A leucine on a helix near the C-terminus marks one end of the binding site on the target, the crossover junction endodeoxyribonuclease RuvC from Veillonellaceae. All structures and binding effects described here come from prediction, and none from laboratory measurement.

Target sequence: MRVLGIDPGTGRCGFGVVDKVGTSITPVNYGVIETYKDQSDLERLNIVYEGICELIAAYRPQFMGVETLYFNTNITTGIKVAQARGVILLAGYRQNIPIVPVTPLQVKQQMTGYGRAGKKQVIEMVKRLMGIHKNIDPDDAADALAIGLTAAYHVEHRQLYGGMK

Starting binder sequence: GKEEKLKLFKDFAKSQKKILEAYIELFGGKDEDADQLFKNPAKILMDIVKYVPNEEIEKVAKETIEEMEELLKNN

This is the structural model for those sequences.
Amino acid sequence: MRVLGIDPGTGRCGFGVVDKVGTSITPVNYGVIETYKDQSDLERLNIVYEGICELIAAYRPQFMGVETLYFNTNITTGIKVAQARGVILLAGYRQNIPIVPVTPLQVKQQMTGYGRAGKKQVIEMVKRLMGIHKNIDPDDAADALAIGLTAAYHVEHRQLYGGMK
Amino acid sequence: GKEEKLKLFKDFAKSQKKILEAYIELFGGKDEDADQLFKNPAKILMDIVKYVPNEEIEKVAKETIEEMEELLKNN
Repeated sequence: MRVLGIDPGTGRCGFGVVDKVGTSITPVNYGVIETYKDQSDLERLNIVYEGICELIAAYRPQFMGVETLYFNTNITTGIKVAQARGVILLAGYRQNIPIVPVTPLQVKQQMTGYGRAGKKQVIEMVKRLMGIHKNIDPDDAADALAIGLTAAYHVEHRQLYGGMK
Repeated sequence: GKEEKLKLFKDFAKSQKKILEAYIELFGGKDEDADQLFKNPAKILMDIVKYVPNEEIEKVAKETIEEMEELLKNN
């Protein structure tokens, strides 16, 4: 199973391509789509859209894991993230890639257990589970890998119930 | 078929154990997060056993849960 994980963010959109075959977890590629403040809002959204389309074309994922919005940011940042997420979802829809939504809580529960909010712990779990021995920079790429892996587990869990949709 | 579901279940169960192993190696097994990494997947495995009545799936679930319990006891 190949999953493209996406961390929607302001200025940076994290991506992670994860192959999960049985218990084997491979980080095929990861990084960020960057946009800059000197670009118009529409230019930035177009860069994100085209970047996701290019990733889908290059890696041909079976699923796209996209983190849901969580209201713990200011209103201005939240609006920009929601706009970026909308463009990301549209790119997946137009390319006929099934969307697997995951919440920040679901990612933490899958990667580090219940009740702790440790971004560093999530990054360390990503590195350990995927055999990455170097720092993942920026953190958005590690978050996207975690989203992709969490989405892969959700797909497998659904398949065990006979594809309960 | 049934052979495909058993293979998928074995891989899913092993993946949950590997997550717990990685967590214990990095952070130790003495906190509530390690306990949740055991209890949540243990519940999920047993819920699947109830929904998909299969003796081989049930055996794999129980063996995996015992192995995960042993990991927590030894760490």

Edits are made to the 75-residue minibinder, so higher residue numbers always belong to the target. Each mutant is compared with the parent sequence, the best design up to that point.

## Mutant 1: L8A, D11K

In binder helix 1, Leu8 rests on target Gln159 and Leu160, and Asp11 on target Gly22. With L8A, D11K and the off-interface I57F, predicted binding gets much worse. Ala8 only grazes Leu160, while Lys11 keeps its contact. The smaller side chain, the charge reversal and the helix 3 edit cannot be told apart as causes.

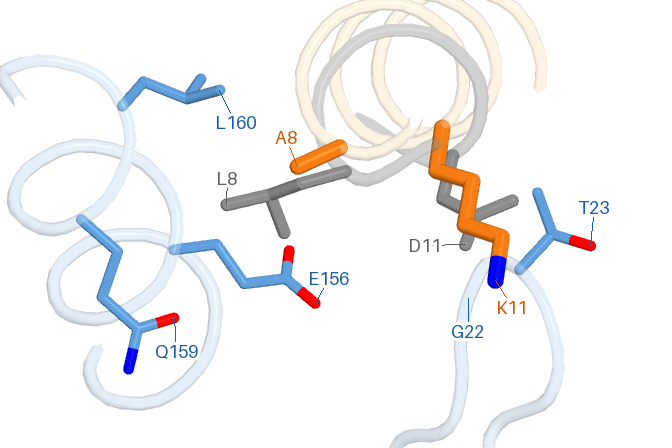
L8A and D11K near target Gly22, Gln159 and Leu160, with old side chains gray, new ones orange and target residues blue. Each close-up shows one of several predicted models, with close polar atoms joined by dashes; the description keeps to bonds found in a majority of the models.

## Mutant 2: D31E, L37F, Y51F

In helix 2, Leu37 lies against target Thr112 and Gly113, and Tyr51 against Tyr161 and Met164; loop residue Asp31 has no lasting contact. Under D31E, L37F and Y51F, computed affinity goes down. Phe37 keeps the same partners, but Phe51 loses Met164, which may contribute.

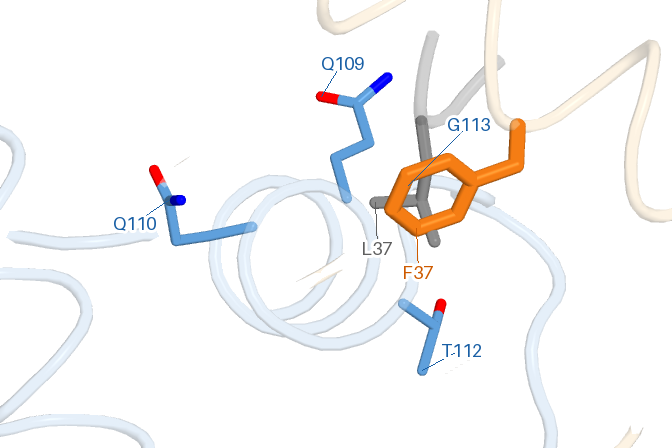
L37F beside target Thr112 and Gly113.

## Mutant 3: L8I, F9L, L37M

Binder Leu8 and Phe9 share target Leu160, and Leu37 covers Thr112 and Gly113. On this prediction, L8I, F9L and L37M would make binding weaker. The edited positions keep their partners and Met37 adds Met111, but binder Phe12 loses His157. Side-chain shape may matter as well as hydrophobicity.

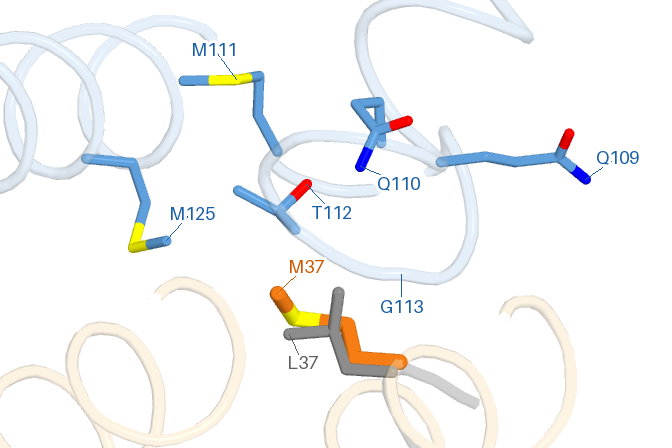
L37M with target Met111, Thr112 and Gly113.

## Mutant 4: L8K, F12Y

Binder Leu8 touches target Gln159 and Leu160, while Phe12 sits on His157 and Leu160. Against the parent sequence, the L8K/F12Y mutant is predicted to bind better, and both edits are carried forward. Tyr12 keeps the ring's contacts, and binder Ile44 gains His157. Lys8 scarcely reaches Leu160, so close packing there appears dispensable. The tyrosine hydroxyl may suit these partly polar surroundings, though neither edit is isolated.

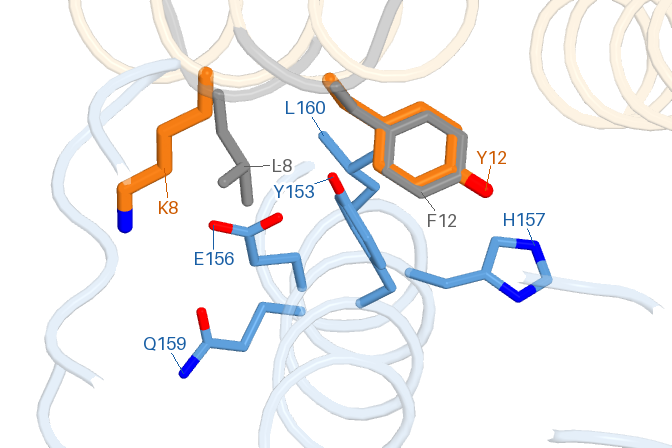
F12Y and L8K near target His157, Gln159 and Leu160.

## Mutant 5: Y23F, V52S

Binder Tyr23 contacts target Thr112 and Met125, and loop residue Val52 brushes Leu160. Following Y23F and V52S, the modelled complex is less stable. Phe23 retains both partners, and Ser52 forms a hydrogen bond to the Leu160 backbone. That bond may not repay the loss of a nonpolar side chain.

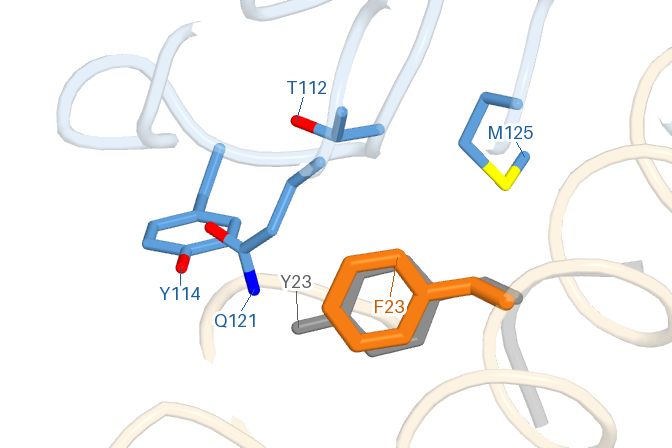
Y23F with target Thr112 and Met125.

## Mutant 6: K5E, Y51F, V52I

Binder Lys5 has no persistent partner, Tyr51 leans on target Tyr161, and Val52 skims Leu160. For predicted binding, K5E, Y51F and V52I are harmful. Their own contacts are unchanged, although binder Ile44 leaves His157. Y51F now appears in two unfavorable mutants, hinting that the hydroxyl is useful.

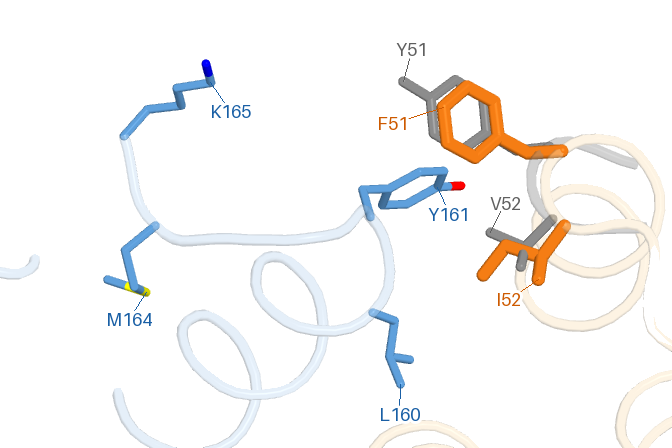
Y51F and V52I near target Leu160, Tyr161 and Met164.

## Mutant 7: S15R, N40Y

Binder Ser15 hydrogen-bonds to target Lys20 and touches Tyr153, while Asn40 lightly meets Gln109 and Tyr114. With S15R and N40Y, predicted binding gets much worse. No reliable pose emerges. Both replacements are bulky, and arginine would bring positive charge near target Lys20, so crowding or repulsion is plausible.

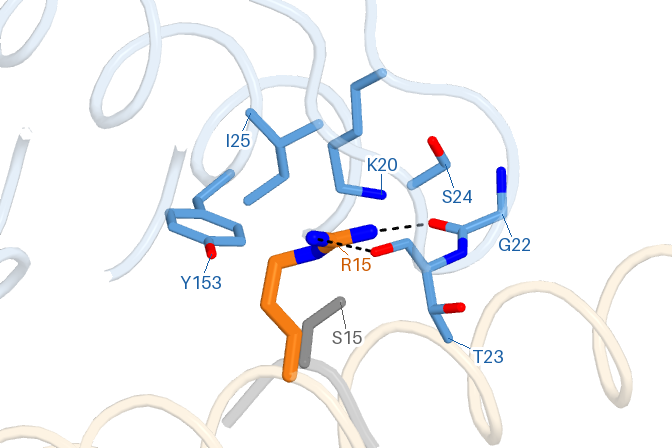
S15R near target Lys20 and Tyr153.

## Mutant 8: K18Q, N40V

Binder Lys18 only grazes target Thr23 and Leu129, as Asn40 does Gln109 and Tyr114. Under K18Q and N40V, computed affinity goes up, and both join the parent sequence. Gln18 settles against both its partners and hydrogen-bonds to the target Thr23 backbone, while Val40 packs against Tyr114. The neutral amide and small hydrophobe seem to fit more snugly, despite contacts lost at binder Phe9, Lys14 and Ile19.

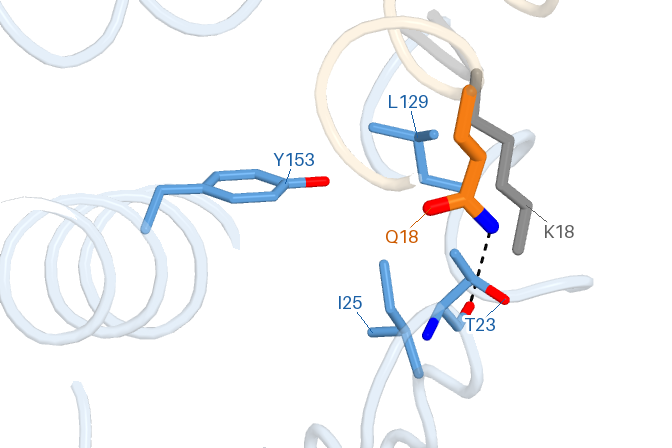
K18Q with target Thr23 and Leu129.

## Mutant 9: Y23F, D33Q, I44Y

Binder Tyr23 rests on target Thr112 and Met125. In helix 2, Asp33 touches Thr112 and hydrogen-bonds to the Gly115 backbone, and Ile44 brushes His157 and Tyr161. On this prediction, Y23F, D33Q and I44Y would make binding stronger, so all are retained.

Gln33 hydrogen-bonds to the backbone and side chain of Thr112 and to Gln121, and lies against Tyr114. Tyr44 packs against His157, while Phe23 keeps the same partners. Glutamine is longer than aspartate and can donate as well as accept hydrogen bonds, which probably helps, although the gain belongs to the combination.

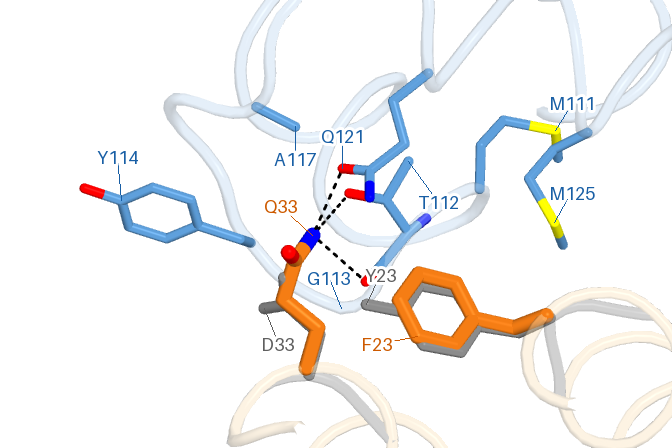
D33Q and Y23F among target Thr112, Tyr114, Gln121 and Met125.

## Mutant 10: Y12Q, Y51E

Binder Tyr12 spans target Glu156, His157 and Leu160, and Tyr51 meets Tyr161. Against the parent sequence, the Y12Q/Y51E mutant is predicted to bind far more weakly. Gln12 keeps only Leu160, Glu51 hardly reaches Tyr161, and binder Ile48 loses Leu160. Removing both rings likely leaves this helix poorly covered.

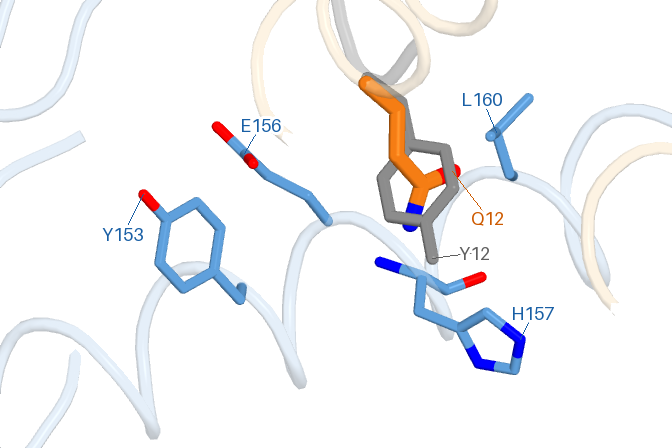
Y12Q with target Glu156, His157 and Leu160.

## Mutant 11: Q33L, I48W

Binder Gln33 bridges target Thr112 and Gln121, and Ile48 sits on Leu160 and Tyr161. Following Q33L and I48W, the modelled complex is much less stable. Its pose is too uncertain to yield contacts. Leucine cannot replace the amide's hydrogen bonds, and tryptophan may be too large.

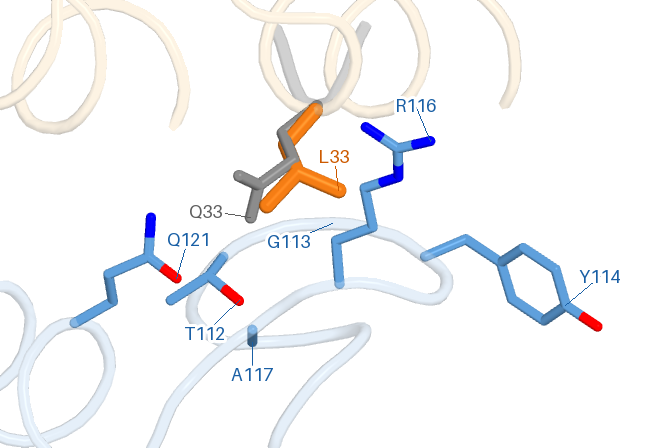
Q33L near target Thr112, Tyr114 and Gln121.

## Mutant 12: K14L, Q33I

Binder Lys14 skims target Thr23, while Gln33 bonds to Thr112 and Gln121. For predicted binding, K14L and Q33I are very harmful. Leu14 remains peripheral, and Ile33 touches Thr112 and Ala117 without hydrogen bonding. The lost polar network is the likelier cause, and a new bond from binder Tyr44 to His157 does not make up the deficit.

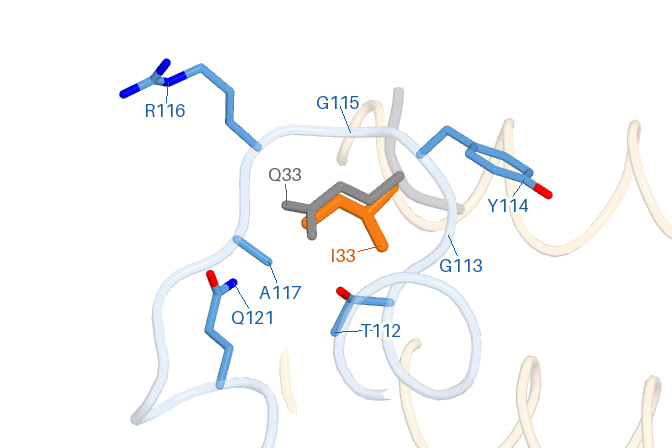
Q33I with target Thr112, Ala117 and Gln121.

## Mutant 13: E25Q, L37Y

Binder Glu25 forms a salt bridge with target Arg128, and Leu37 covers Thr112 and Gly113. With E25Q and L37Y, predicted binding gets much worse. Gln25 still hydrogen-bonds to Arg128 but lacks the complementary charge. Tyr37 shifts to Tyr114, and binder Gln33 loses its bonds to Thr112 and Gln121, suggesting that the ring disturbs helix 2.

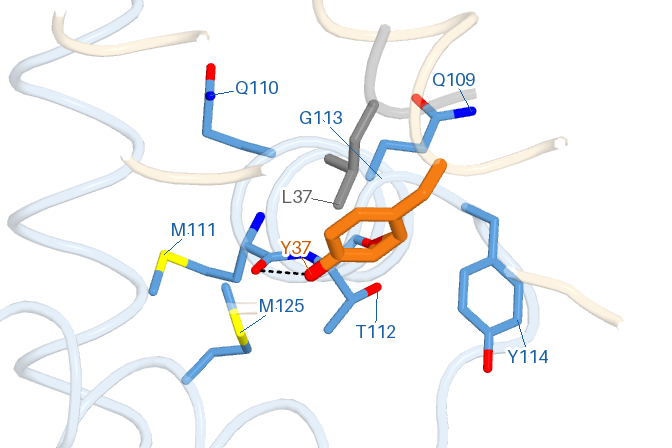
L37Y near target Thr112, Gly113 and Tyr114.

## Mutant 14: F23L, F27H

Binder Phe23 and Phe27 flank target Met125, also touching Thr112 and Gln121, respectively. Under F23L and F27H, computed affinity falls sharply. Leu23 keeps its partners, but His27 loses Met125 and only grazes Gln121, and binder Gln33 no longer bonds to Thr112. The methionine appears to favor large nonpolar rings.

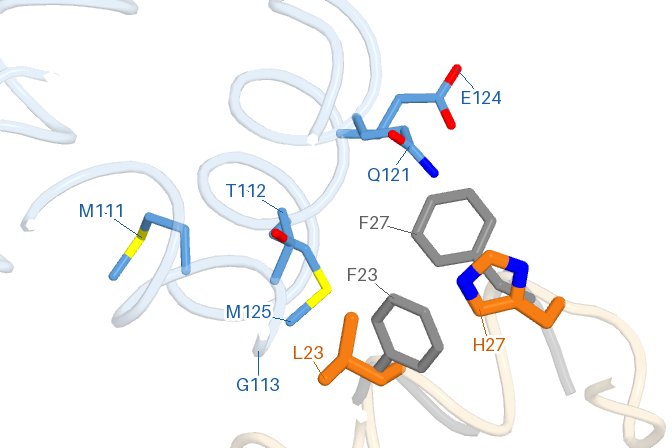
F23L and F27H around target Thr112, Gln121 and Met125.

## Mutant 15: A22S, F23Y, Y44F

Binder Ala22 nestles among target Met125, Arg128 and Leu129, Phe23 contacts Thr112 and Met125, and Tyr44 meets His157. On this prediction, A22S, F23Y and Y44F would make binding much weaker. Ser22 retains only Met125, and Phe44 slips almost clear of His157. Tyr23 keeps its partners, but binder Gln33 loses its bonds to Thr112. The added hydroxyls may sit poorly in this largely nonpolar patch.

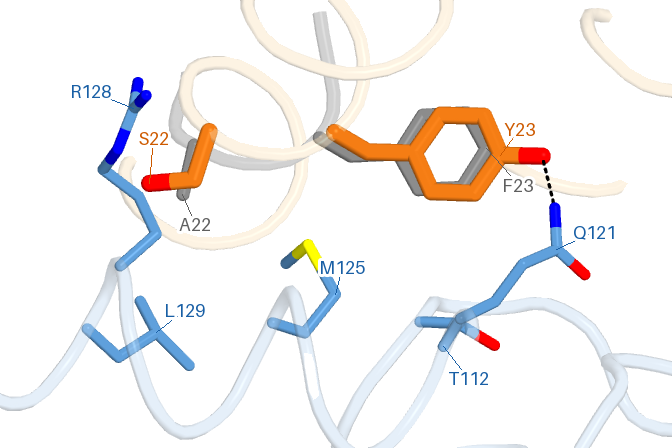
F23Y and A22S near target Thr112, Met125, Arg128 and Leu129.

## Mutant 16: K5R, F9Y, Y12D

Binder Lys5 touches target Gly163 and Met164, Phe9 touches Leu160, and Tyr12 covers Glu156, His157 and Leu160. Against the parent sequence, the K5R/F9Y/Y12D mutant is predicted to bind far more weakly. No dependable pose is found. Asp12 is the main suspect, as it removes a ring and would place negative charge near Glu156.

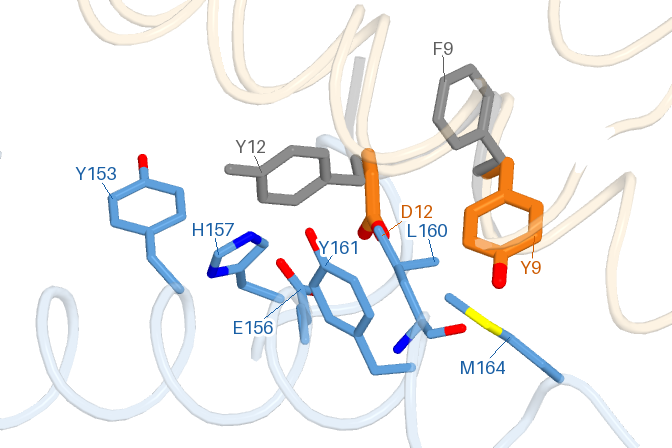
Y12D and F9Y, overlaid on the earlier design's pose, near target Glu156, His157 and Leu160.

## Final design

Mutant 9 is the best design overall, carrying L8K, F12Y, K18Q, Y23F, D33Q, N40V and I44Y. It is predicted to bind far better than the starting binder, with a confidently modelled interface.

Final binder sequence: GKEEKLKKFKDYAKSQKQILEAFIELFGGKDEQADQLFKVPAKYLMDIVKYVPNEEIEKVAKETIEEMEELLKNN

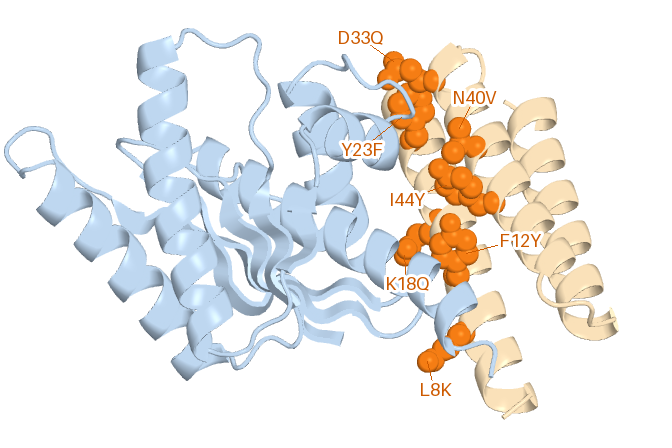
The final complex, with the target pale blue, the binder pale orange and side chains that differ from the start as orange spheres.

## What the target favors

Every mutant combines edits, so individual preferences are inferences. Around target His157, Leu160 and Tyr161, the predictions favor aromatic cover from binder Phe9, Tyr12, Tyr44 and Tyr51, alongside aliphatic Ile48. Around Met125 they favor a small nonpolar residue at 22 and phenylalanines at 23 and 27, with Leu26 nearby and Glu25 pairing with Arg128.

The preferred polar anchors are binder Gln33, bonding to target Thr112 and Gln121; Gln18, to the target Thr23 backbone; and Ser15, to target Lys20. Leucine is favored at 37.

The predictions argue against nonpolar residues at 33, nonaromatic polar residues at 12 and 51, and added bulk at 15, 37 or 48. They also disfavor neighboring edits that cost Gln33 its hydrogen bonds, a recurring feature of the weakest mutants.